Engineer: The target is glutaredoxin from Ignavibacteria bacterium: MSKEIILYTTASCGNCKIAKMILDQYNLPYIEKRVDENEEIASEFEQVTNGQKYVPTIVVNNNVYVNIKPHELLELAKILKSK

The starting minibinder is: SYARLHIAIFLLFKTARTSPESEEYKRRIREIRRRLAARLAASGGGSDEDEQARDVIKFARTLLDELDS

Structure prediction before any mutation:
């Protein structure tokens, strides 16, 4: 099965920029969803995070990581790439 | 800011992977890590800023380990 990666971001988010740099470095394709640009995406984001609404949030094959920190994402990316 | 530090470290890492001068870039990453560790040791610990500093330190260590493998 291919890995499905969704990254929830806003425009003014330093850790979101880092998250995109990490995913790009490890050639992990993802769908970026800008929660500040689309009301339907914002509603989806609220449900996915159970109201926590912190960015970045990454979803990997239905596993949700709310407010993932740069080191945590780096470790996750390395695990995903090592398969 | 800590986001700036993560970005700086990551750019040094990317450059180190492709440069014949990789040791220079590794030294710069180690310097950033040491300065943060010294600041953290002088702090009381447990603040949100301390947690962010620890994340930068772990981030730097992980990337340095990858460069050495």

Analyst: All structures and binding changes here are computed predictions, not measurements.

Engineer: Should the binder variant L63Y be considered a downgrade from our baseline, the starting design?

Analyst: Yes, a large predicted downgrade. L63, in binder helix 3, rests against target L74, and with tyrosine there the binder cannot be placed reliably. The longer side chain with its polar tip probably fits poorly into this nonpolar contact. Leucine stays.

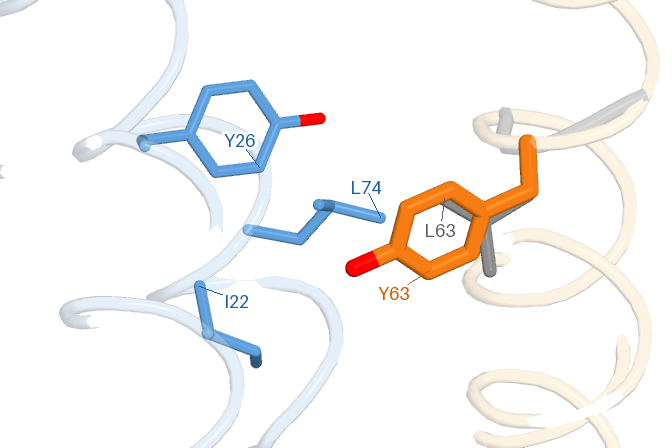
L63Y overlaid on the baseline pose near target I22, Y26 and L74, with the old side chain gray, the new one orange and target residues blue. The close-ups each come from a single predicted structure, whose polar contacts are dashed; some don't hold up in repeat predictions, and the text doesn't count them.

Engineer: Can you tell me whether H6I, in helix 1, improves or worsens binding?

Analyst: It is predicted to worsen it. Isoleucine touches target I18 and P70, as histidine does, and binder Y2 now reaches P70. But binder I7 loses target K17, binder L11 loses target M21, and binder E51 loses its salt bridge to target K69. The branched side chain may shift how the helix sits, so we keep H6.

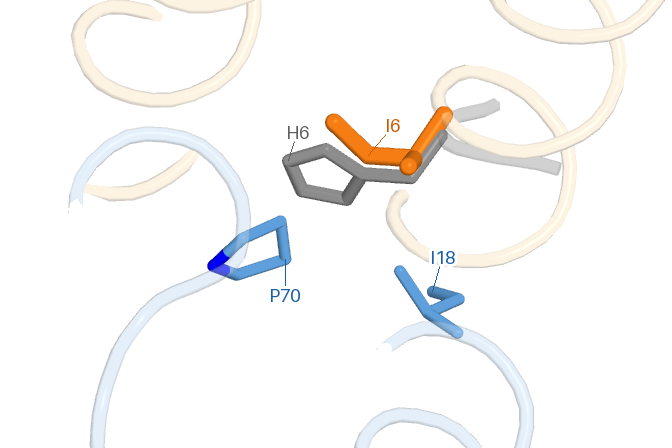
H6I beside target I18 and P70.

Engineer: Does L11F together with E66W help or hurt?

Analyst: It hurts predicted binding badly, and neither mutation is kept. In helix 1, F11 gives up leucine's contact with target M21. In helix 3, W66 lies against target Y26, L74 and K78 but lacks glutamate's hydrogen bond to Y26. Binder I7, F13 and E51 also lose target I18, Q25 and K69, respectively. Either bulky ring could be unsettling the interface.

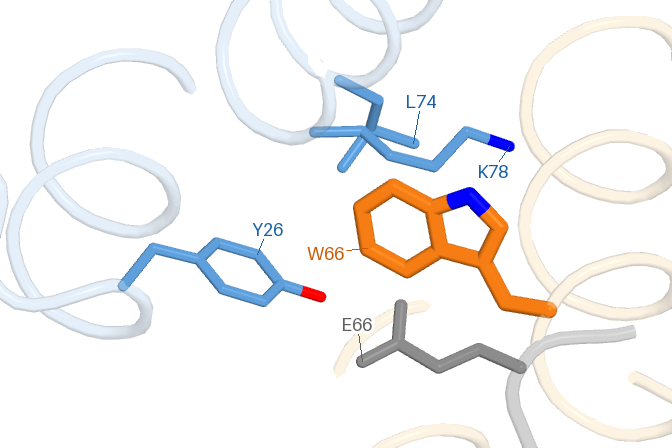
E66W with target Y26, L74 and K78.

Engineer: What's the binding outcome of A3G?

Analyst: No meaningful shift is predicted, so the baseline stands. A3, early in binder helix 1, touches target G14, while glycine makes no lasting contact. Alanine's methyl group apparently contributes little.

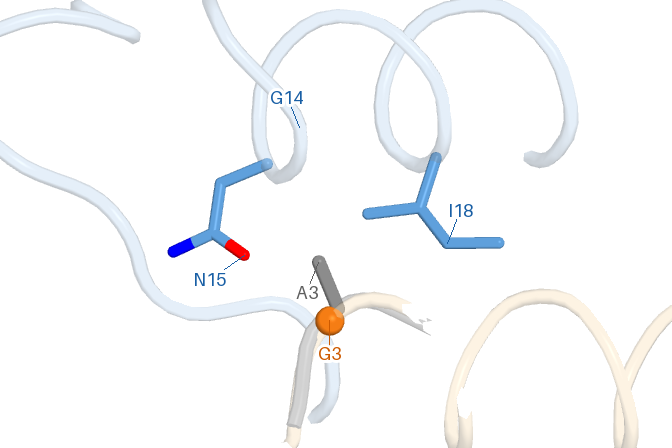
A3G near target G14, N15 and I18.

Engineer: Can the A3K variant out-bind the baseline?

Analyst: No, it is expected to fall short. Lysine still touches target G14, but binder L11 loses target M21. Since glycine is tolerated, the trouble may lie in fitting a long, charged side chain here. Alanine stays.

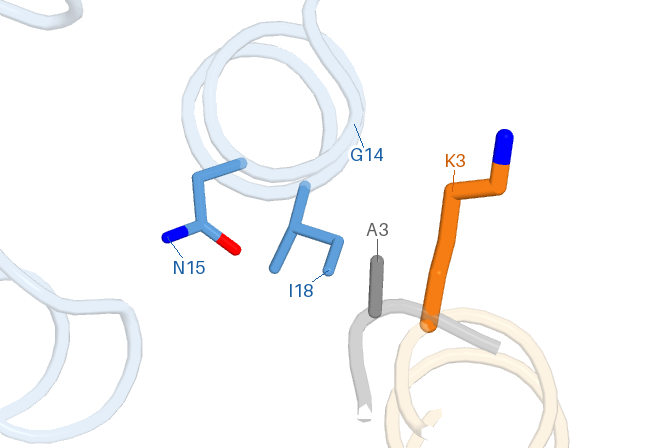
A3K near target G14, N15 and I18.

Engineer: Is E66F a downgrade from the baseline?

Analyst: Yes, a severe one in the predictions, with no dependable placement on the target. Phenylalanine cannot accept the hydrogen bond that binder E66 receives from target Y26. Tryptophan loses that bond too, which suggests this site needs a polar partner more than extra nonpolar surface. We keep E66.

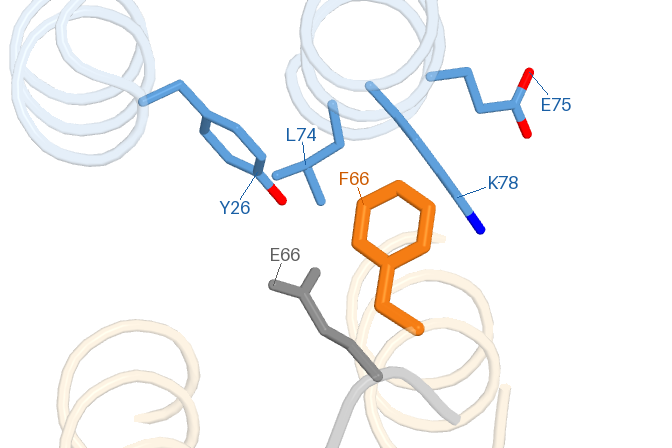
E66F with target Y26, L74, E75 and K78.

Engineer: Does pairing F59K with T62E, both in helix 3, improve or worsen binding?

Analyst: It greatly worsens modelled binding, leaving the binder's position uncertain. In the baseline, F59 sits among target I22, P70, H71 and L74, while T62 hydrogen-bonds to target H71 and E75 and touches L74 and K78. Lysine would put a charge in a largely nonpolar patch, and glutamate could repel target E75. Either could be responsible, and both are dropped.

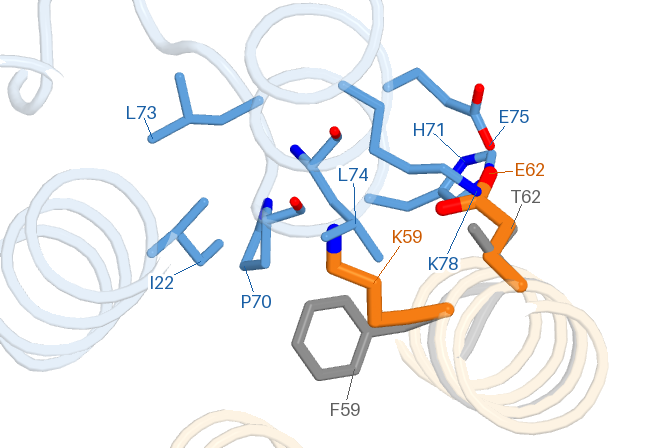
F59K and T62E overlaid on the baseline pose, with target residues including I22, P70, H71, L74 and E75.

Engineer: Do F10N and E51Q help or hurt?

Analyst: They are predicted to hurt a great deal, and no convincing complex emerges. F10 in binder helix 1 covers target M21, I22 and Q25, a surface that small, polar asparagine probably cannot span. Glutamine at 51, in helix 3, removes the charge that pairs with target K69. The effects cannot be separated, and the baseline holds.

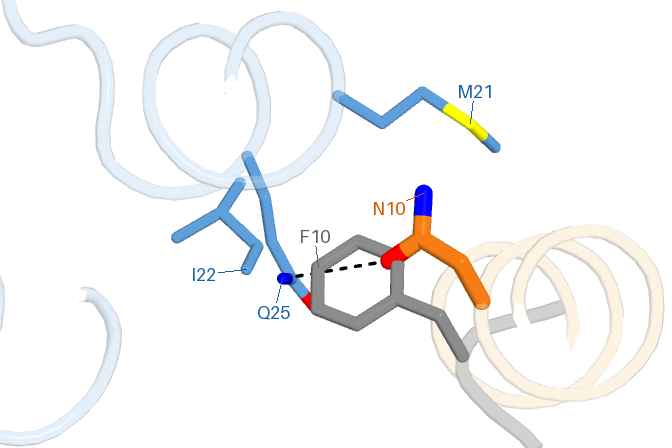
F10N beside target M21, I22 and Q25.

Engineer: What happens to binding with F13T and F59M?

Analyst: A large predicted reduction, so neither is kept. T13 in helix 1 loses phenylalanine's contact with target Q25. M59 retains target P70 and H71 but loses I22 and L74, and binder E51 no longer pairs with target K69. Flexible methionine seems to fill the patch less fully than a broad ring, though F13T may share the blame.

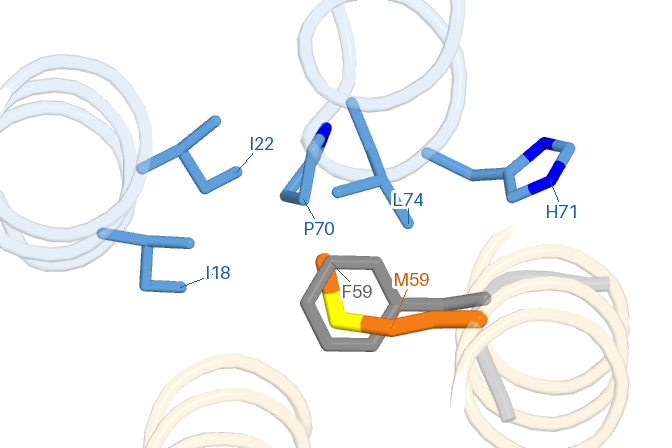
F59M among target I18, I22, P70, H71 and L74.

Engineer: Can F59E with E66Q out-bind the baseline?

Analyst: No, it is predicted to fall far short, with no trustworthy binding arrangement. Glutamate at 59 would bring a charge up to target I22 and L74, where shedding water is probably costly. Glutamine at 66 could in principle still hydrogen-bond to target Y26, but this pair cannot tell us whether it is tolerated. The baseline is unchanged.

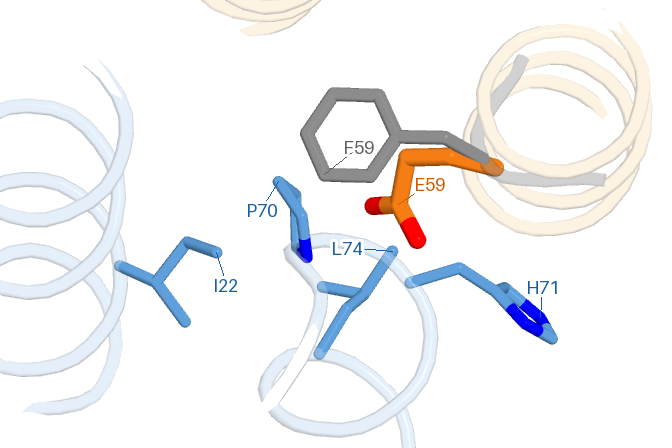
F59E overlaid on the baseline pose near target I22, P70, H71 and L74.

Engineer: Should F13L with D55P count as a downgrade?

Analyst: Yes, a large computed downgrade, without a reliable docking position. Binder D55 rests against target H71 and hydrogen-bonds to its backbone. Proline cannot make that side-chain bond and may distort helix 3, while leucine at 13 offers target Q25 a smaller surface. Proline is a plausible culprit, but it is not isolated here. Both are discarded.

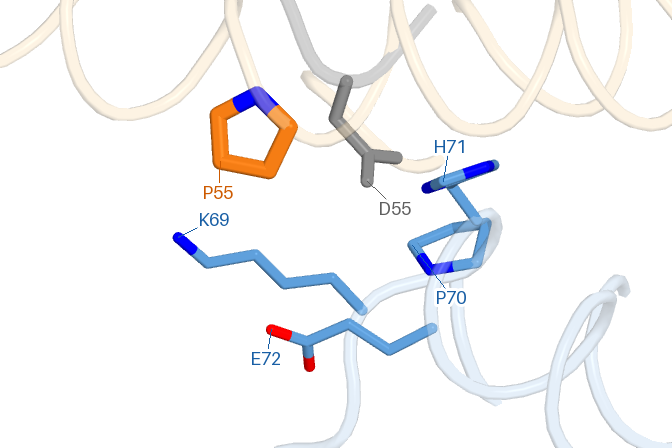
D55P overlaid on the baseline pose near target K69, P70, H71 and E72.

Engineer: Can you tell me whether H6I plus K58E improves or worsens binding?

Analyst: It worsens predicted binding, so the baseline stays. I6 still meets target I18 and P70, and E58 in helix 3 touches target H71 as lysine does. However, binder A3, I7 and L11 lose target G14, K17 and M21, respectively. The K17 and M21 losses recur from H6I alone, again suggesting a shift of helix 1. The part K58E plays is unclear.

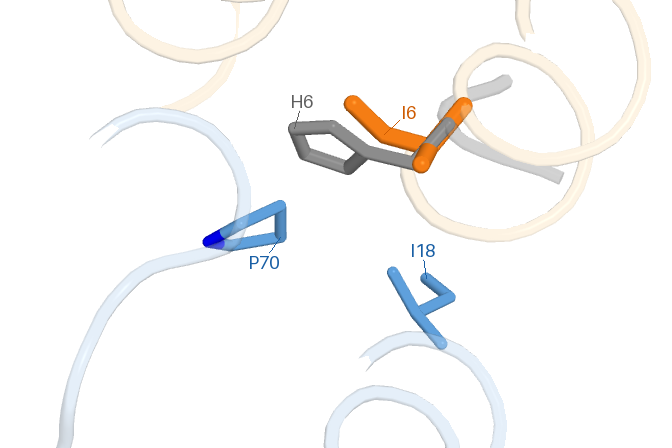
H6I in the paired variant, with target I18 and P70.

Engineer: Does T62L help or hurt?

Analyst: It helps predicted binding and becomes the new baseline. Leucine gives up threonine's hydrogen bonds to target H71 and E75 and its contact with K78, and instead nestles against target H71, L74 and E75. Binder E66 also gains a salt bridge to target K78. The nonpolar packing and new charge pair seem to outweigh the lost bonds, which may be worth little because water competes for them.

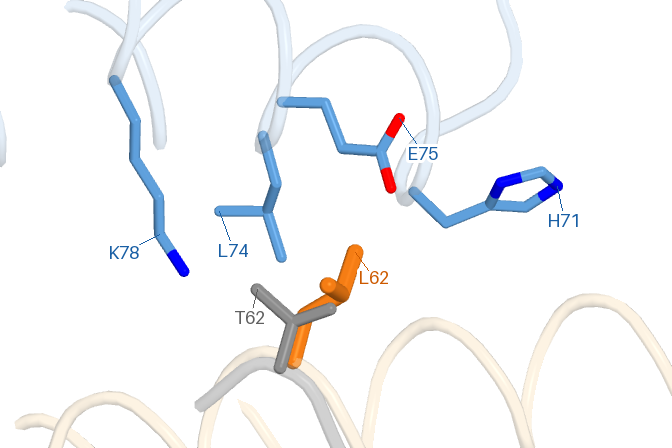
T62L with target H71, L74, E75 and K78.

Engineer: On that baseline, what's the binding outcome of K58R?

Analyst: No meaningful shift is expected. Arginine and lysine are both long and positively charged, and both lie against target H71. The broader tip finds no new partner, and K58 stays.

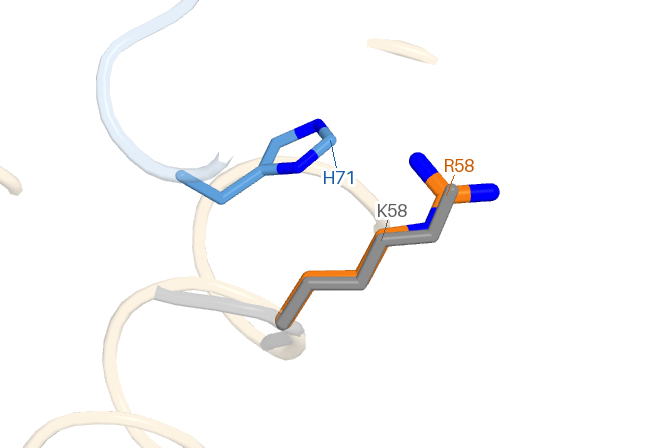
K58R beside target H71.

Engineer: Can the K14R variant out-bind the baseline?

Analyst: No, the prediction is a tie. K14 in binder helix 1 only grazes target Q25, and arginine just brushes target M21 and Q25. The position is probably too peripheral for such a conservative swap to matter, so we keep lysine.

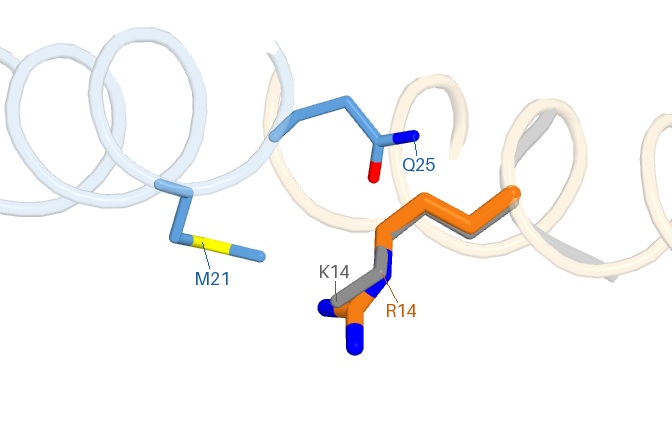
K14R near target M21 and Q25.

Engineer: Would F13V with F59L be a downgrade?

Analyst: Yes, a steep predicted downgrade, and the binder's placement becomes doubtful. Both replacements are nonpolar but smaller than the rings they displace, one facing target Q25 and the other the patch around target I22 and L74. Size and shape therefore seem to matter beyond hydrophobicity, though we cannot say at which position. Both phenylalanines stay.

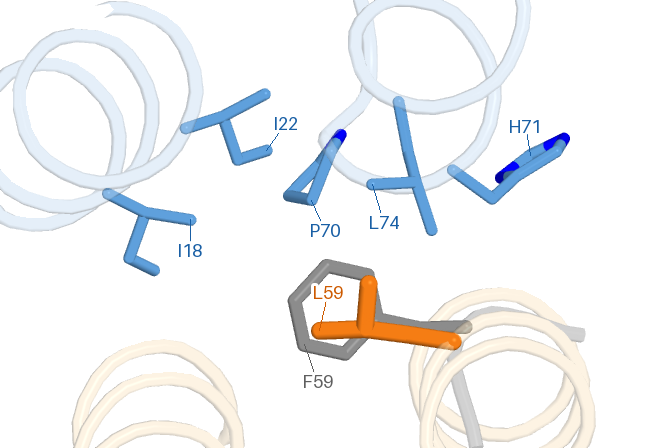
F59L among target I18, I22, P70, H71 and L74.

Engineer: Do Y2W and E24R together improve or worsen binding?

Analyst: They improve predicted binding, and both join T62L in the baseline. Neither position 2 in helix 1 nor position 24 in helix 2 has a persistent target contact, before or after. The contacts do not explain the gain, and neither mutation can take the credit alone.

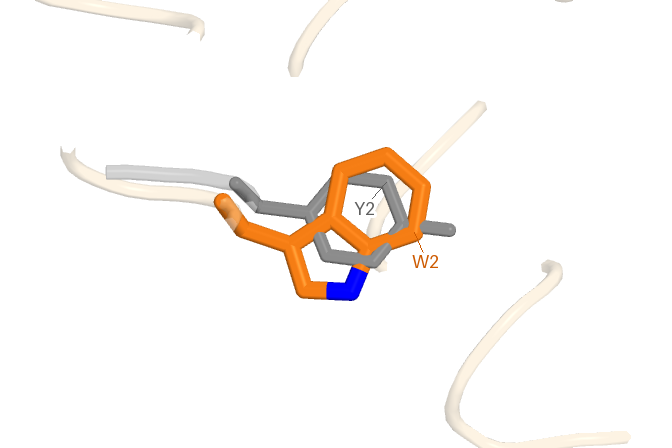
Y2W, with no target residue close enough to be drawn.

Engineer: Does E66K help or hurt?

Analyst: It is predicted to hurt. Binder E66 lies against target Y26, hydrogen-bonds to it and forms a salt bridge with target K78. Lysine keeps only a glancing contact with Y26 and may be repelled by K78. As with the aromatic replacements, losing glutamate's polar interactions is a likely cause, so E66 stays.

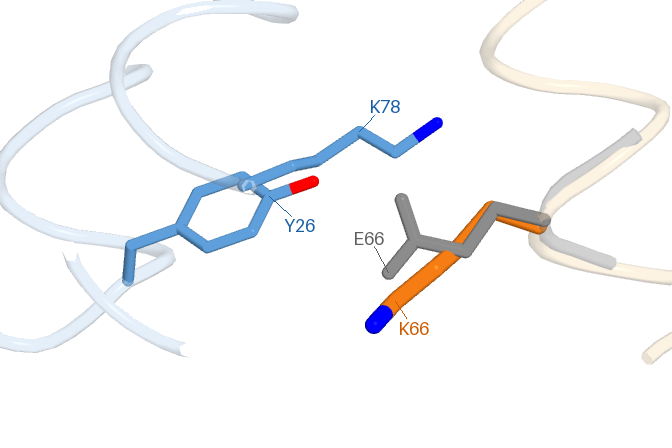
E66K beside target Y26 and K78.

Engineer: What's the binding outcome of L62T?

Analyst: A predicted reduction, so leucine stays. Threonine regains its hydrogen bonds to target H71 and E75 and touches L74 and K78, yet that does not make up for removing leucine. This reversal supports a preference for nonpolar packing here, even with Y2W and E24R present.

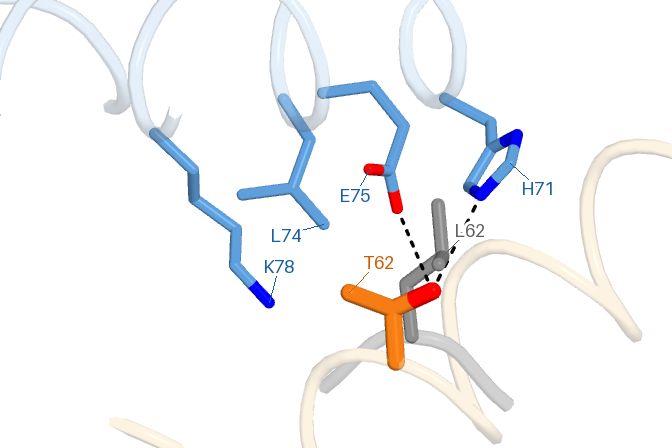
L62T with target H71, L74, E75 and K78.

Engineer: Which design comes out best overall?

Analyst: The one carrying Y2W, E24R and T62L. It is predicted to bind far better than the start, and its interface is modelled with confidence. Its sequence is: SWARLHIAIFLLFKTARTSPESERYKRRIREIRRRLAARLAASGGGSDEDEQARDVIKFARLLLDELDS

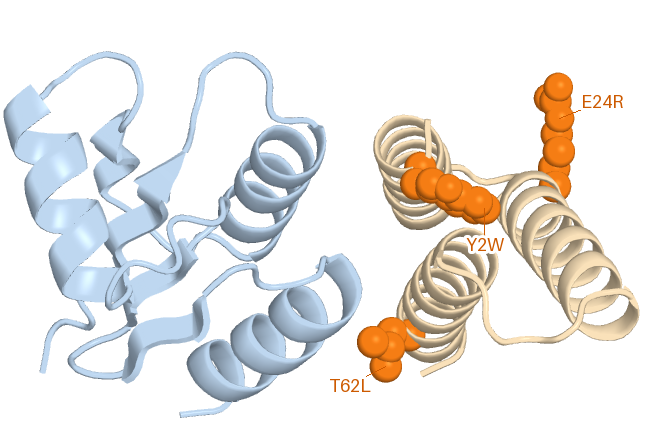
The final complex, with the target pale blue, the binder pale orange and the Y2W, E24R and T62L side chains as orange spheres.

Engineer: What does this target want from a binder?

Analyst: The predictions favor a nonpolar core on binder helices 1 and 3, bordered by specific polar partners. On helix 1, I7, F10 and L11 together cover target I18, M21 and I22, with F13 against target Q25. On helix 3, F59 spans target I18, I22, P70, H71 and L74. The phenylalanines look worth keeping, although every replacement comes paired with another mutation. Single mutations favor leucine over threonine at 62 and over tyrosine at 63, both against target L74.

At the borders, the predictions favor glutamate at binder position 66, facing target Y26 and K78, histidine over isoleucine at 6, and probably aspartate at 55 to hydrogen-bond with target H71. Binder position 3 does best small, while 14 and 58 accept lysine or arginine. W2 and R24 help as a pair for reasons that remain unclear. The changes to avoid are aromatic or positive side chains at 66, lysine at 3 and, on the weaker evidence of paired mutations, charged or smaller residues in the aromatic core and proline within helix 3.